The target is an HDIG domain-containing protein from the Asgard group.

Target sequence: MPSREEAIKLLQEVGLNQNIINHTVAVADKALEIAKNLKNNGVTVDINIVEIGALLHDIGRSKVHGWHHSIEGGNIIREYGFSEKIARIAETHILGGFSKKDCEILALPVNRYLPETIEEKIVCYADKLTKGTIYITVEERFGLWIDEYGNTPILKNARKRVKKIEKEIQKLLKFKKKT

Starting minibinder sequence: SGRLLRAARAYANLGILLMDQGRLKEAGPVIQKAVDVMRKPLRRGTMSPEMKEVRDALNKKMEENFDFS

Folding the sequences together gives this model.
Amino acid sequence: MPSREEAIKLLQEVGLNQNIINHTVAVADKALEIAKNLKNNGVTVDINIVEIGALLHDIGRSKVHGWHHSIEGGNIIREYGFSEKIARIAETHILGGFSKKDCEILALPVNRYLPETIEEKIVCYADKLTKGTIYITVEERFGLWIDEYGNTPILKNARKRVKKIEKEIQKLLKFKKKT
Amino acid sequence: SGRLLRAARAYANLGILLMDQGRLKEAGPVIQKAVDVMRKPLRRGTMSPEMKEVRDALNKKMEENFDFS
């Protein structure tokens, strides 16, 4: 498990653009806020996996752009010998994740890249709450994408999946009893 | 069937043309129609090599034009 400083150093070493590094730090800070609040409400959350997963989630952009960067990020994380839990966070973060059917349509390596663990969902959600280094709502995130790209099937599916993740997390933040 | 392939090509080619012109918002509905045509062969595992070429070309162009970082 790398430290925060080691993770940032790795992003620099692989040549990731500084604007992208700053973005991953902002996502990590938002993800940590959510994860700590969930943990305070009694939800089992691995804070270290969330932080490092968020910092490394865009590492694949050192190699490729577009929606392949999430899968390439998982590959890079595994090549460095980091845990599968961290690699999965990177692989599942883009949009609202990709099903096997999405991968077939998009000509991606066929696998299930949907956020499943609470850590994966937190990072996917935090990423949608962060434009560059500025925090926004899920509604604003998809509004900007739809205004720029149109309401494509990819964006429709992504919005539906992210809204479901948001509802799940918000329910856990509101209704979990403290001891 | 050749009818599905012709429809997929027509919608995909129009979507690619719109994307090449930077008209991304107009491309969205056309791309949706291409995806809808290809959904049944994909679900059934019956997508021909020619249909796969249409899907791959469309997706390459979409990846070049949409940035969801």

The structures and the effect of every substitution below are computed predictions, not measurements.

## Step 1: Positions 25 and 68

What does Lys25→Glu/Phe68→Val do to the starting binder?

Prediction: It is expected to hurt. The binder's Phe68 lies against target Trp67, Leu95, Trp145, Tyr149 and Leu155, while its Lys25 sits near target Asp147 and Glu148. The variant cannot be placed reliably. Lost hydrophobic surface or repulsion between acids could be responsible.

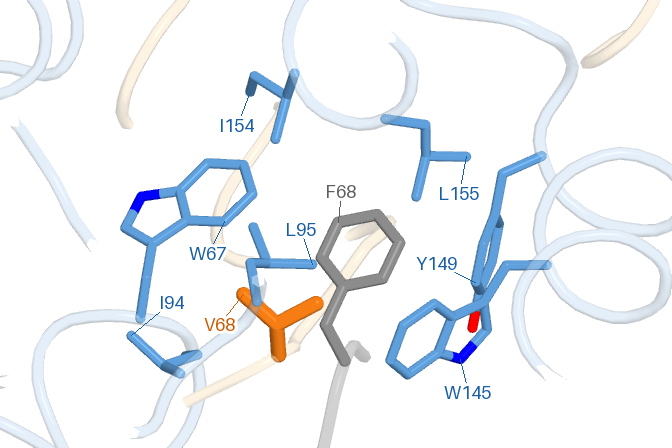
Phe68→Val overlaid on the parent pose near target Trp67, Leu95 and Trp145, with the old side chain gray, the new one orange and target residues blue. In every panel, a dashed line is a polar contact in that particular model; the description keeps to bonds found in a majority of the models.

## Step 2: Positions 24 and 68

How does Leu24→Phe/Phe68→Ala fare?

Prediction: Predicted binding is reduced. Binder Leu24 and Phe68 both rest on target Tyr149 beforehand, and no dependable pose emerges afterward. Alanine probably leaves the hydrophobic patch unfilled, though the new ring at position 24 may also fit poorly.

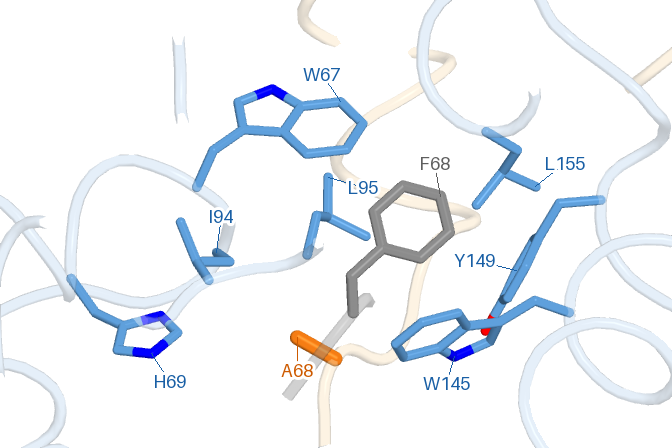
Phe68→Ala with target Trp67, Leu95, Trp145 and Tyr149.

## Step 3: Positions 28 and 62

What follows from Gly28→Ser/Met62→Trp?

Prediction: Predicted binding is greatly improved, and this becomes the parent sequence, the basis for further substitutions. In binder helix 2, glycine only grazes target Thr152, whereas serine hydrogen-bonds to the backbone of target Tyr149. In helix 3, tryptophan keeps methionine's contact with target Trp67 and adds Ile105 and Leu106. Binder Lys25 also settles on target Tyr149, although binder Asn59 loses its hydrogen bonds. Either the added bond or the broad ring could drive the gain.

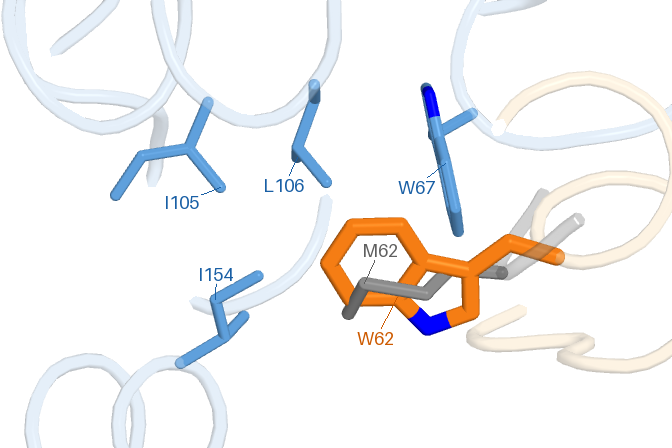
Met62→Trp among target Trp67, Ile105, Leu106 and Ile154.

## Step 4: Positions 25, 59, 66 and 68

Does Lys25→His/Asn59→Asp/Phe66→Met/Phe68→Met help or hurt?

Prediction: It is expected to hurt badly. In the parent sequence, Lys25, Phe66 and Phe68 all touch target Tyr149, while binder Asn59 makes little contact. Flexible methionines may cradle that tyrosine less well than rings, but the variant's placement is too uncertain to tell.

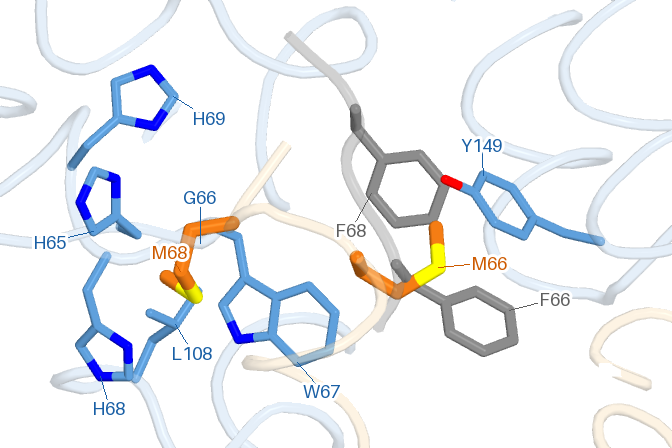
Phe66→Met/Phe68→Met overlaid on the parent pose, with target Trp67, His68 and Tyr149.

## Step 5: Positions 13 and 39

What is the effect of Asn13→Asp/Arg39→Phe?

Prediction: The pair is expected to help and is carried forward. Arginine at binder position 39, in helix 2, has no stable partner, but phenylalanine lies against target Glu104 and Ile105. Binder Asn59 also regains its bond to the backbone of target Ile105. Position 13 makes no lasting contact either way, so the new packing is the likelier cause.

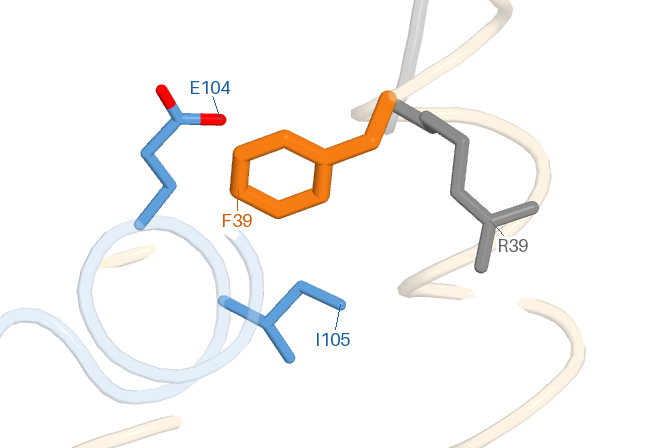
Arg39→Phe beside target Glu104 and Ile105.

## Step 6: Positions 25 and 63

How does Lys25→Glu/Glu63→Met compare with the parent sequence?

Prediction: It reduces predicted binding. Binder Glu63 hydrogen-bonds to the backbone of target Trp67 and His68 and to the His68 side chain. Methionine still packs there and bonds through its own backbone, but cannot reproduce the carboxylate's network. Binder position 25 keeps target Tyr149 but loses Gly150. A new salt bridge from binder Asp67 to target Arg61 apparently does not compensate.

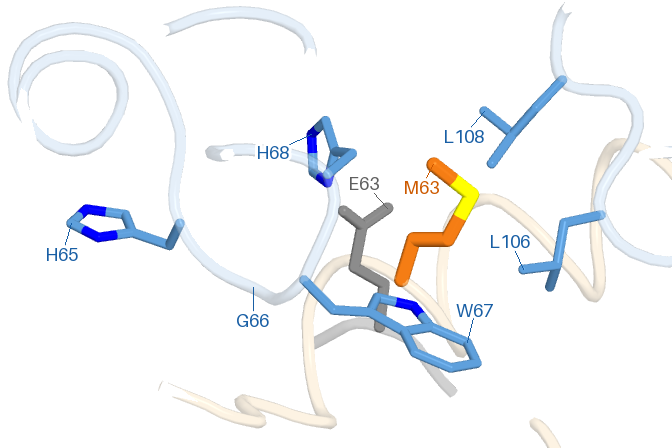
Glu63→Met near target Trp67, His68 and Leu106.

## Step 7: Positions 25 and 28

What happens with Lys25→Asn/Ser28→Ile?

Prediction: Predicted binding is sharply reduced, with no trustworthy pose. Binder Lys25 lies along target Tyr149 and Gly150, where asparagine may be too short. Isoleucine lacks the hydroxyl that binder Ser28 offers the target backbone, and its branching may crowd the site.

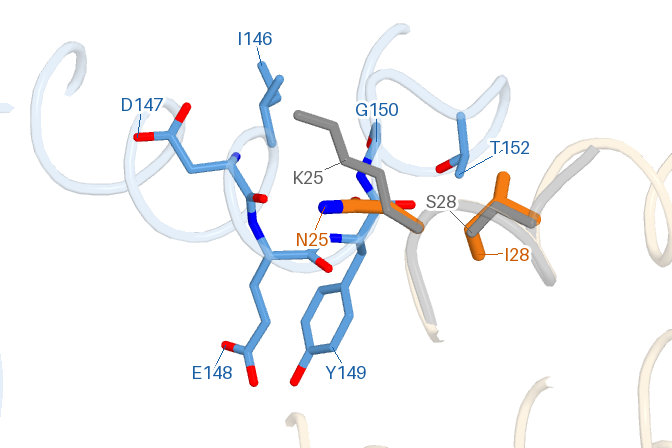
Lys25→Asn/Ser28→Ile overlaid on the parent pose, with target Tyr149, Gly150 and Thr152.

## Step 8: Positions 2, 12, 43 and 55

Where does Gly2→Arg/Ala12→Ser/Arg43→His/Arg55→Lys lead?

Prediction: Predicted binding is improved, and all four substitutions join the parent sequence. In binder helix 3, Lys55 hydrogen-bonds to the backbone of target Glu104, where arginine had lost its hold in step 5. The other three positions have no consistent target contact before or after. The bond plausibly explains the gain, though effects on the binder's fold remain possible.

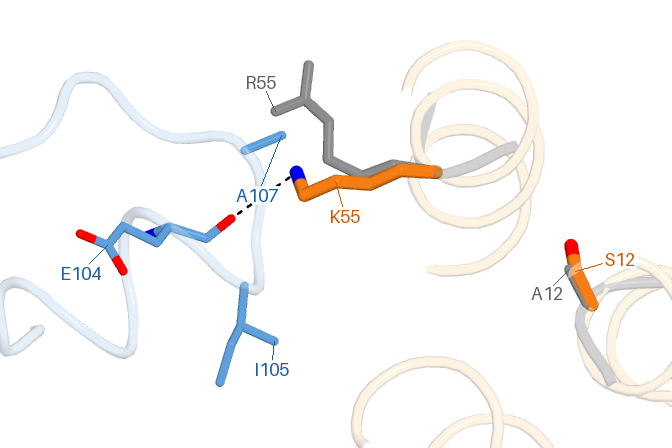
Ala12→Ser/Arg55→Lys, with target Glu104, Ile105 and Ala107.

## Step 9: Positions 28, 59, 63 and 65

What about Ser28→Trp/Asn59→Ile/Glu63→Ile/Asn65→Tyr?

Prediction: This set is expected to hurt considerably. Binder positions 28, 59 and 63 all lose their hydrogen bonds to the target, while position 65 remains marginal. The tryptophan reaches target Leu106, Thr152 and Ile154, but binder Gln32 and Val35 lose their packing. Nonpolar bulk seems a poor replacement for bonds to exposed backbone.

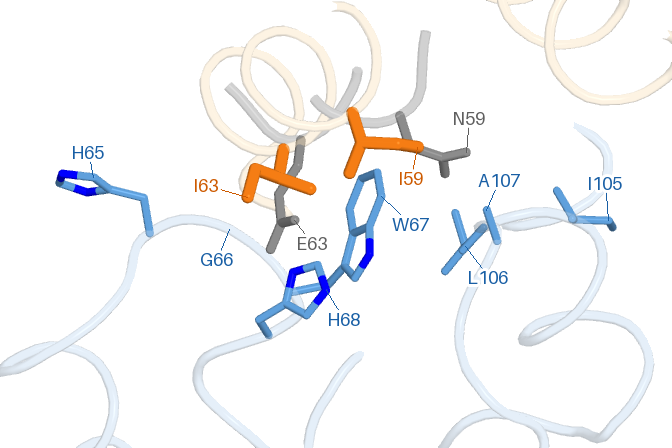
Asn59→Ile/Glu63→Ile near target Trp67, His68, Ile105 and Ala107.

## Step 10: Positions 55 and 67

How does the binder respond to Lys55→Tyr/Asp67→Ser?

Prediction: Its predicted binding is much reduced. Tyrosine gives up lysine's bond to target Glu104 and only brushes target Trp67 and His68. Serine preserves the binder's backbone bonds to target Trp145 and Tyr149, yet binder Asn59 and Ser69 lose their hydrogen bonds. Both regions are disturbed, so either substitution may be to blame.

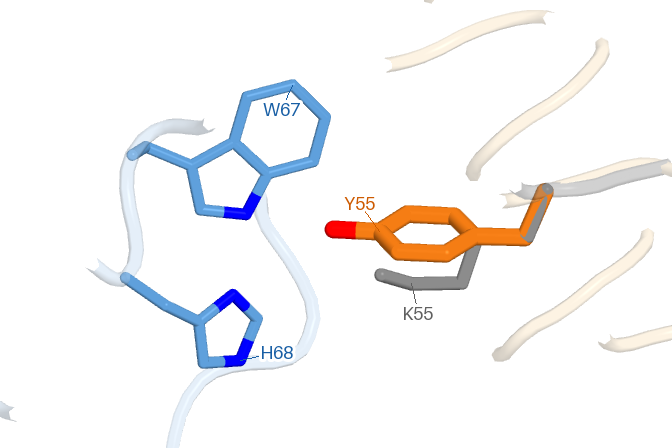
Lys55→Tyr near target Trp67 and His68, with the parent binder overlaid on the variant's pose.

## Step 11: Positions 25, 28, 63 and 68

What comes of Lys25→Leu/Ser28→Glu/Glu63→Ile/Phe68→Tyr?

Prediction: Together they are expected to hurt severely. They replace the binder's hydrogen-bonding Ser28 and Glu63, alter its Lys25 beside target Tyr149, and add a hydroxyl to the ring in the hydrophobic patch. With no reliable pose, the cause stays unresolved.

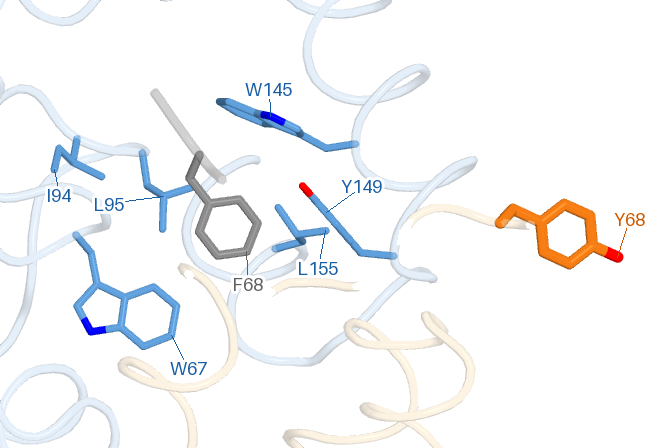
Phe68→Tyr overlaid on the parent pose, with target Trp67, Leu95, Trp145 and Tyr149.

## Step 12: Positions 59 and 66

Does Asn59→Gln/Phe66→Tyr help or hurt?

Prediction: Predicted binding is essentially unchanged, and the parent sequence stays. Glutamine keeps asparagine's bond to the backbone of target Ile105 and adds one to Glu104, but binder Lys55 loses its own there, perhaps an even trade. Tyrosine rests on target Tyr149 as phenylalanine does.

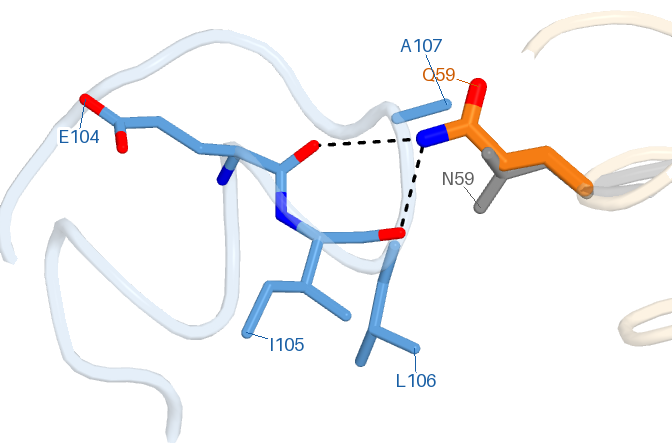
Asn59→Gln beside target Glu104, Ile105 and Ala107.

## Step 13: Positions 35 and 68

What does Val35→Ile/Phe68→Val do?

Prediction: It is expected to make little difference and is not kept. Either residue at binder position 35 touches target Ile105. Valine at binder position 68 retains target Leu95, Trp145 and Tyr149 while losing Trp67 and Leu155. A smaller hydrophobic residue thus seems tolerable here, suggesting that step 1 reflects Lys25→Glu or the different parent sequence.

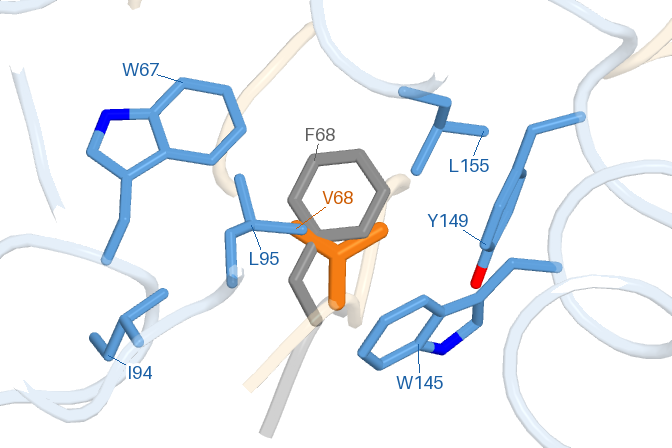
Phe68→Val among target Trp67, Leu95, Trp145 and Tyr149.

## Step 14: Positions 63 and 66

How does Glu63→Lys/Phe66→Trp turn out?

Prediction: Predicted binding is strongly reduced. Lysine touches target Trp67 but loses all of glutamate's hydrogen bonds, probably because its charged amine cannot accept them. Tryptophan keeps target Tyr149 and gains Trp67, but the binder's tail changes partners, with its Asp67 releasing target Trp145 and Tyr149.

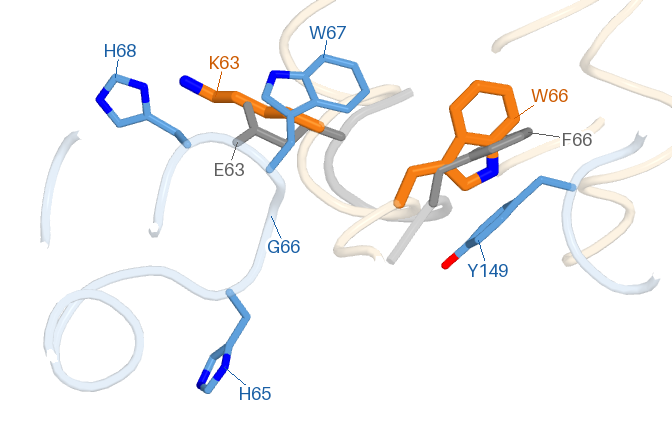
Glu63→Lys/Phe66→Trp with target Trp67, His68 and Tyr149.

## Step 15: Positions 24, 62, 63 and 68

What results from Leu24→Ser/Trp62→Phe/Glu63→Arg/Phe68→Asn?

Prediction: The combination is expected to hurt greatly and yields no convincing pose. Binder Leu24 and Phe68, both against target Tyr149, turn polar. The binder's Trp62 ring also shrinks and its Glu63 reverses charge, so packing and hydrogen bonding probably both suffer.

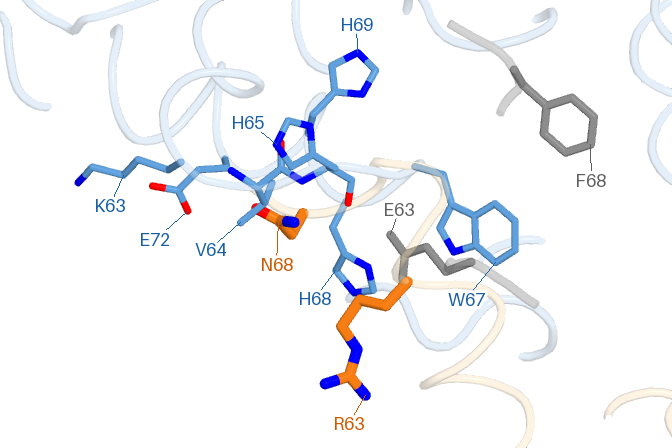
Glu63→Arg/Phe68→Asn overlaid on the parent pose, with target His65, Trp67 and His68.

## Step 16: Positions 39 and 67

What effect does Phe39→Tyr/Asp67→Tyr have?

Prediction: It reduces predicted binding substantially. Binder Tyr39 stays on target Ile105 and bonds to the Glu104 backbone, while binder Lys55 loses that bond. Binder Tyr67 only skims the surface, and aspartate's backbone bonds to target Trp145 and Tyr149 pass to later tail residues. Binder Ser69 also releases target Arg61, so a shifted tail may contribute.

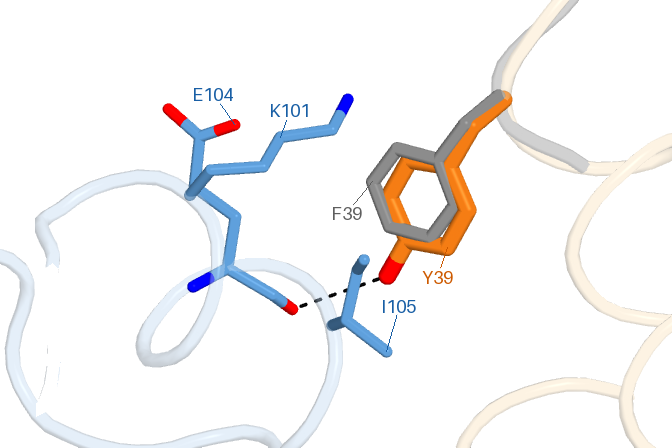
Phe39→Tyr near target Lys101, Glu104 and Ile105.

## Step 17: Positions 62 and 63

How does Trp62→Tyr/Glu63→Leu fare?

Prediction: The pair is expected to hurt markedly. Tyrosine covers target Trp67 and Leu106 but, unlike tryptophan, misses Ile105 and Ile154. Leucine touches target Trp67 without any of glutamate's hydrogen bonds. Either loss could matter.

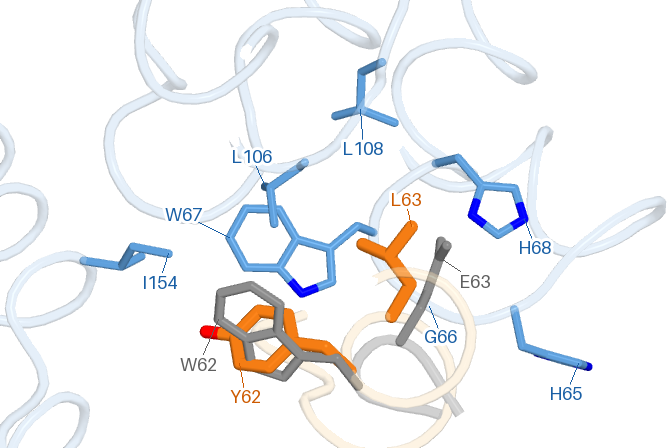
Trp62→Tyr/Glu63→Leu with target Trp67, His68, Leu106 and Ile154.

## Step 18: Positions 66 and 67

What happens with Phe66→Met/Asp67→Leu?

Prediction: Predicted binding is greatly reduced, and the binder's placement becomes uncertain. In the parent sequence, Phe66 leans on target Tyr149, and the binder's Asp67 backbone bonds to target Trp145 and Tyr149. Losing the ring or reshaping the tail could explain the result.

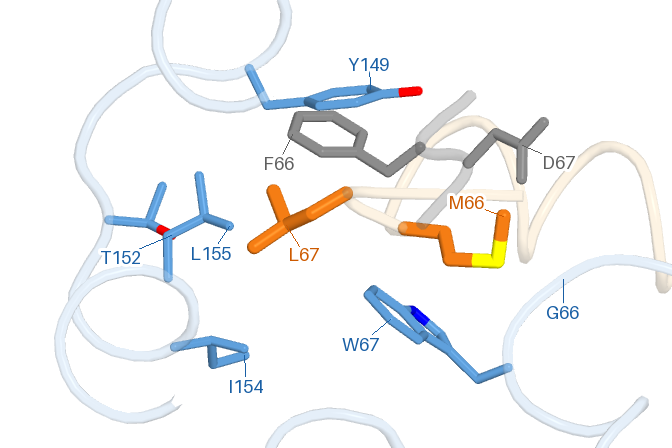
Phe66→Met/Asp67→Leu near target Trp67, Tyr149 and Ile154.

## What the target wants

The best design overall combines the substitutions of steps 3, 5 and 8, and its predicted binding is far better than the starting binder's.

Final sequence: SRRLLRAARAYSDLGILLMDQGRLKEASPVIQKAVDVMFKPLHRGTMSPEMKEVKDALNKKWEENFDFS

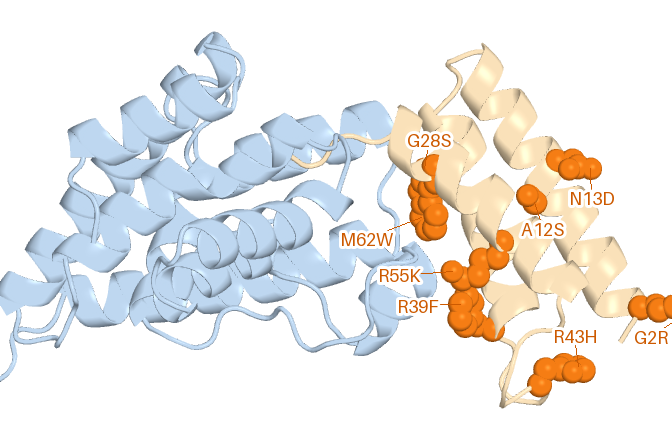
The final complex, with the target pale blue, the binder pale orange and side chains that differ from the start as orange spheres.

The predictions favor hydrophobic cover over two neighboring areas. Binder Trp62 spans target Trp67, Ile105, Leu106 and Ile154, with binder Val35 and Phe39 also meeting target Ile105. Binder Leu24, Lys25, Phe66 and Phe68 gather around target Tyr149. Isoleucine at binder position 35, tyrosine at 66 and valine at 68 appear tolerable in the final design.

They also favor polar side chains that reach the target's backbone: a small serine at binder position 28, lysine at 55, an amide at 59 and glutamate at 63. In the binder's tail, they favor keeping Asp67, along with Ser69's bond to target Arg61.

Because substitutions always come in groups, individual roles remain inferences. Still, every variant that replaces binder Lys25, Glu63 or Asp67, enlarges Ser28 or shrinks Trp62 has reduced predicted binding. The predictions favor avoiding those changes, and adding hydrophobic bulk where it spares the hydrogen bonds of binder Ser28 and Glu63.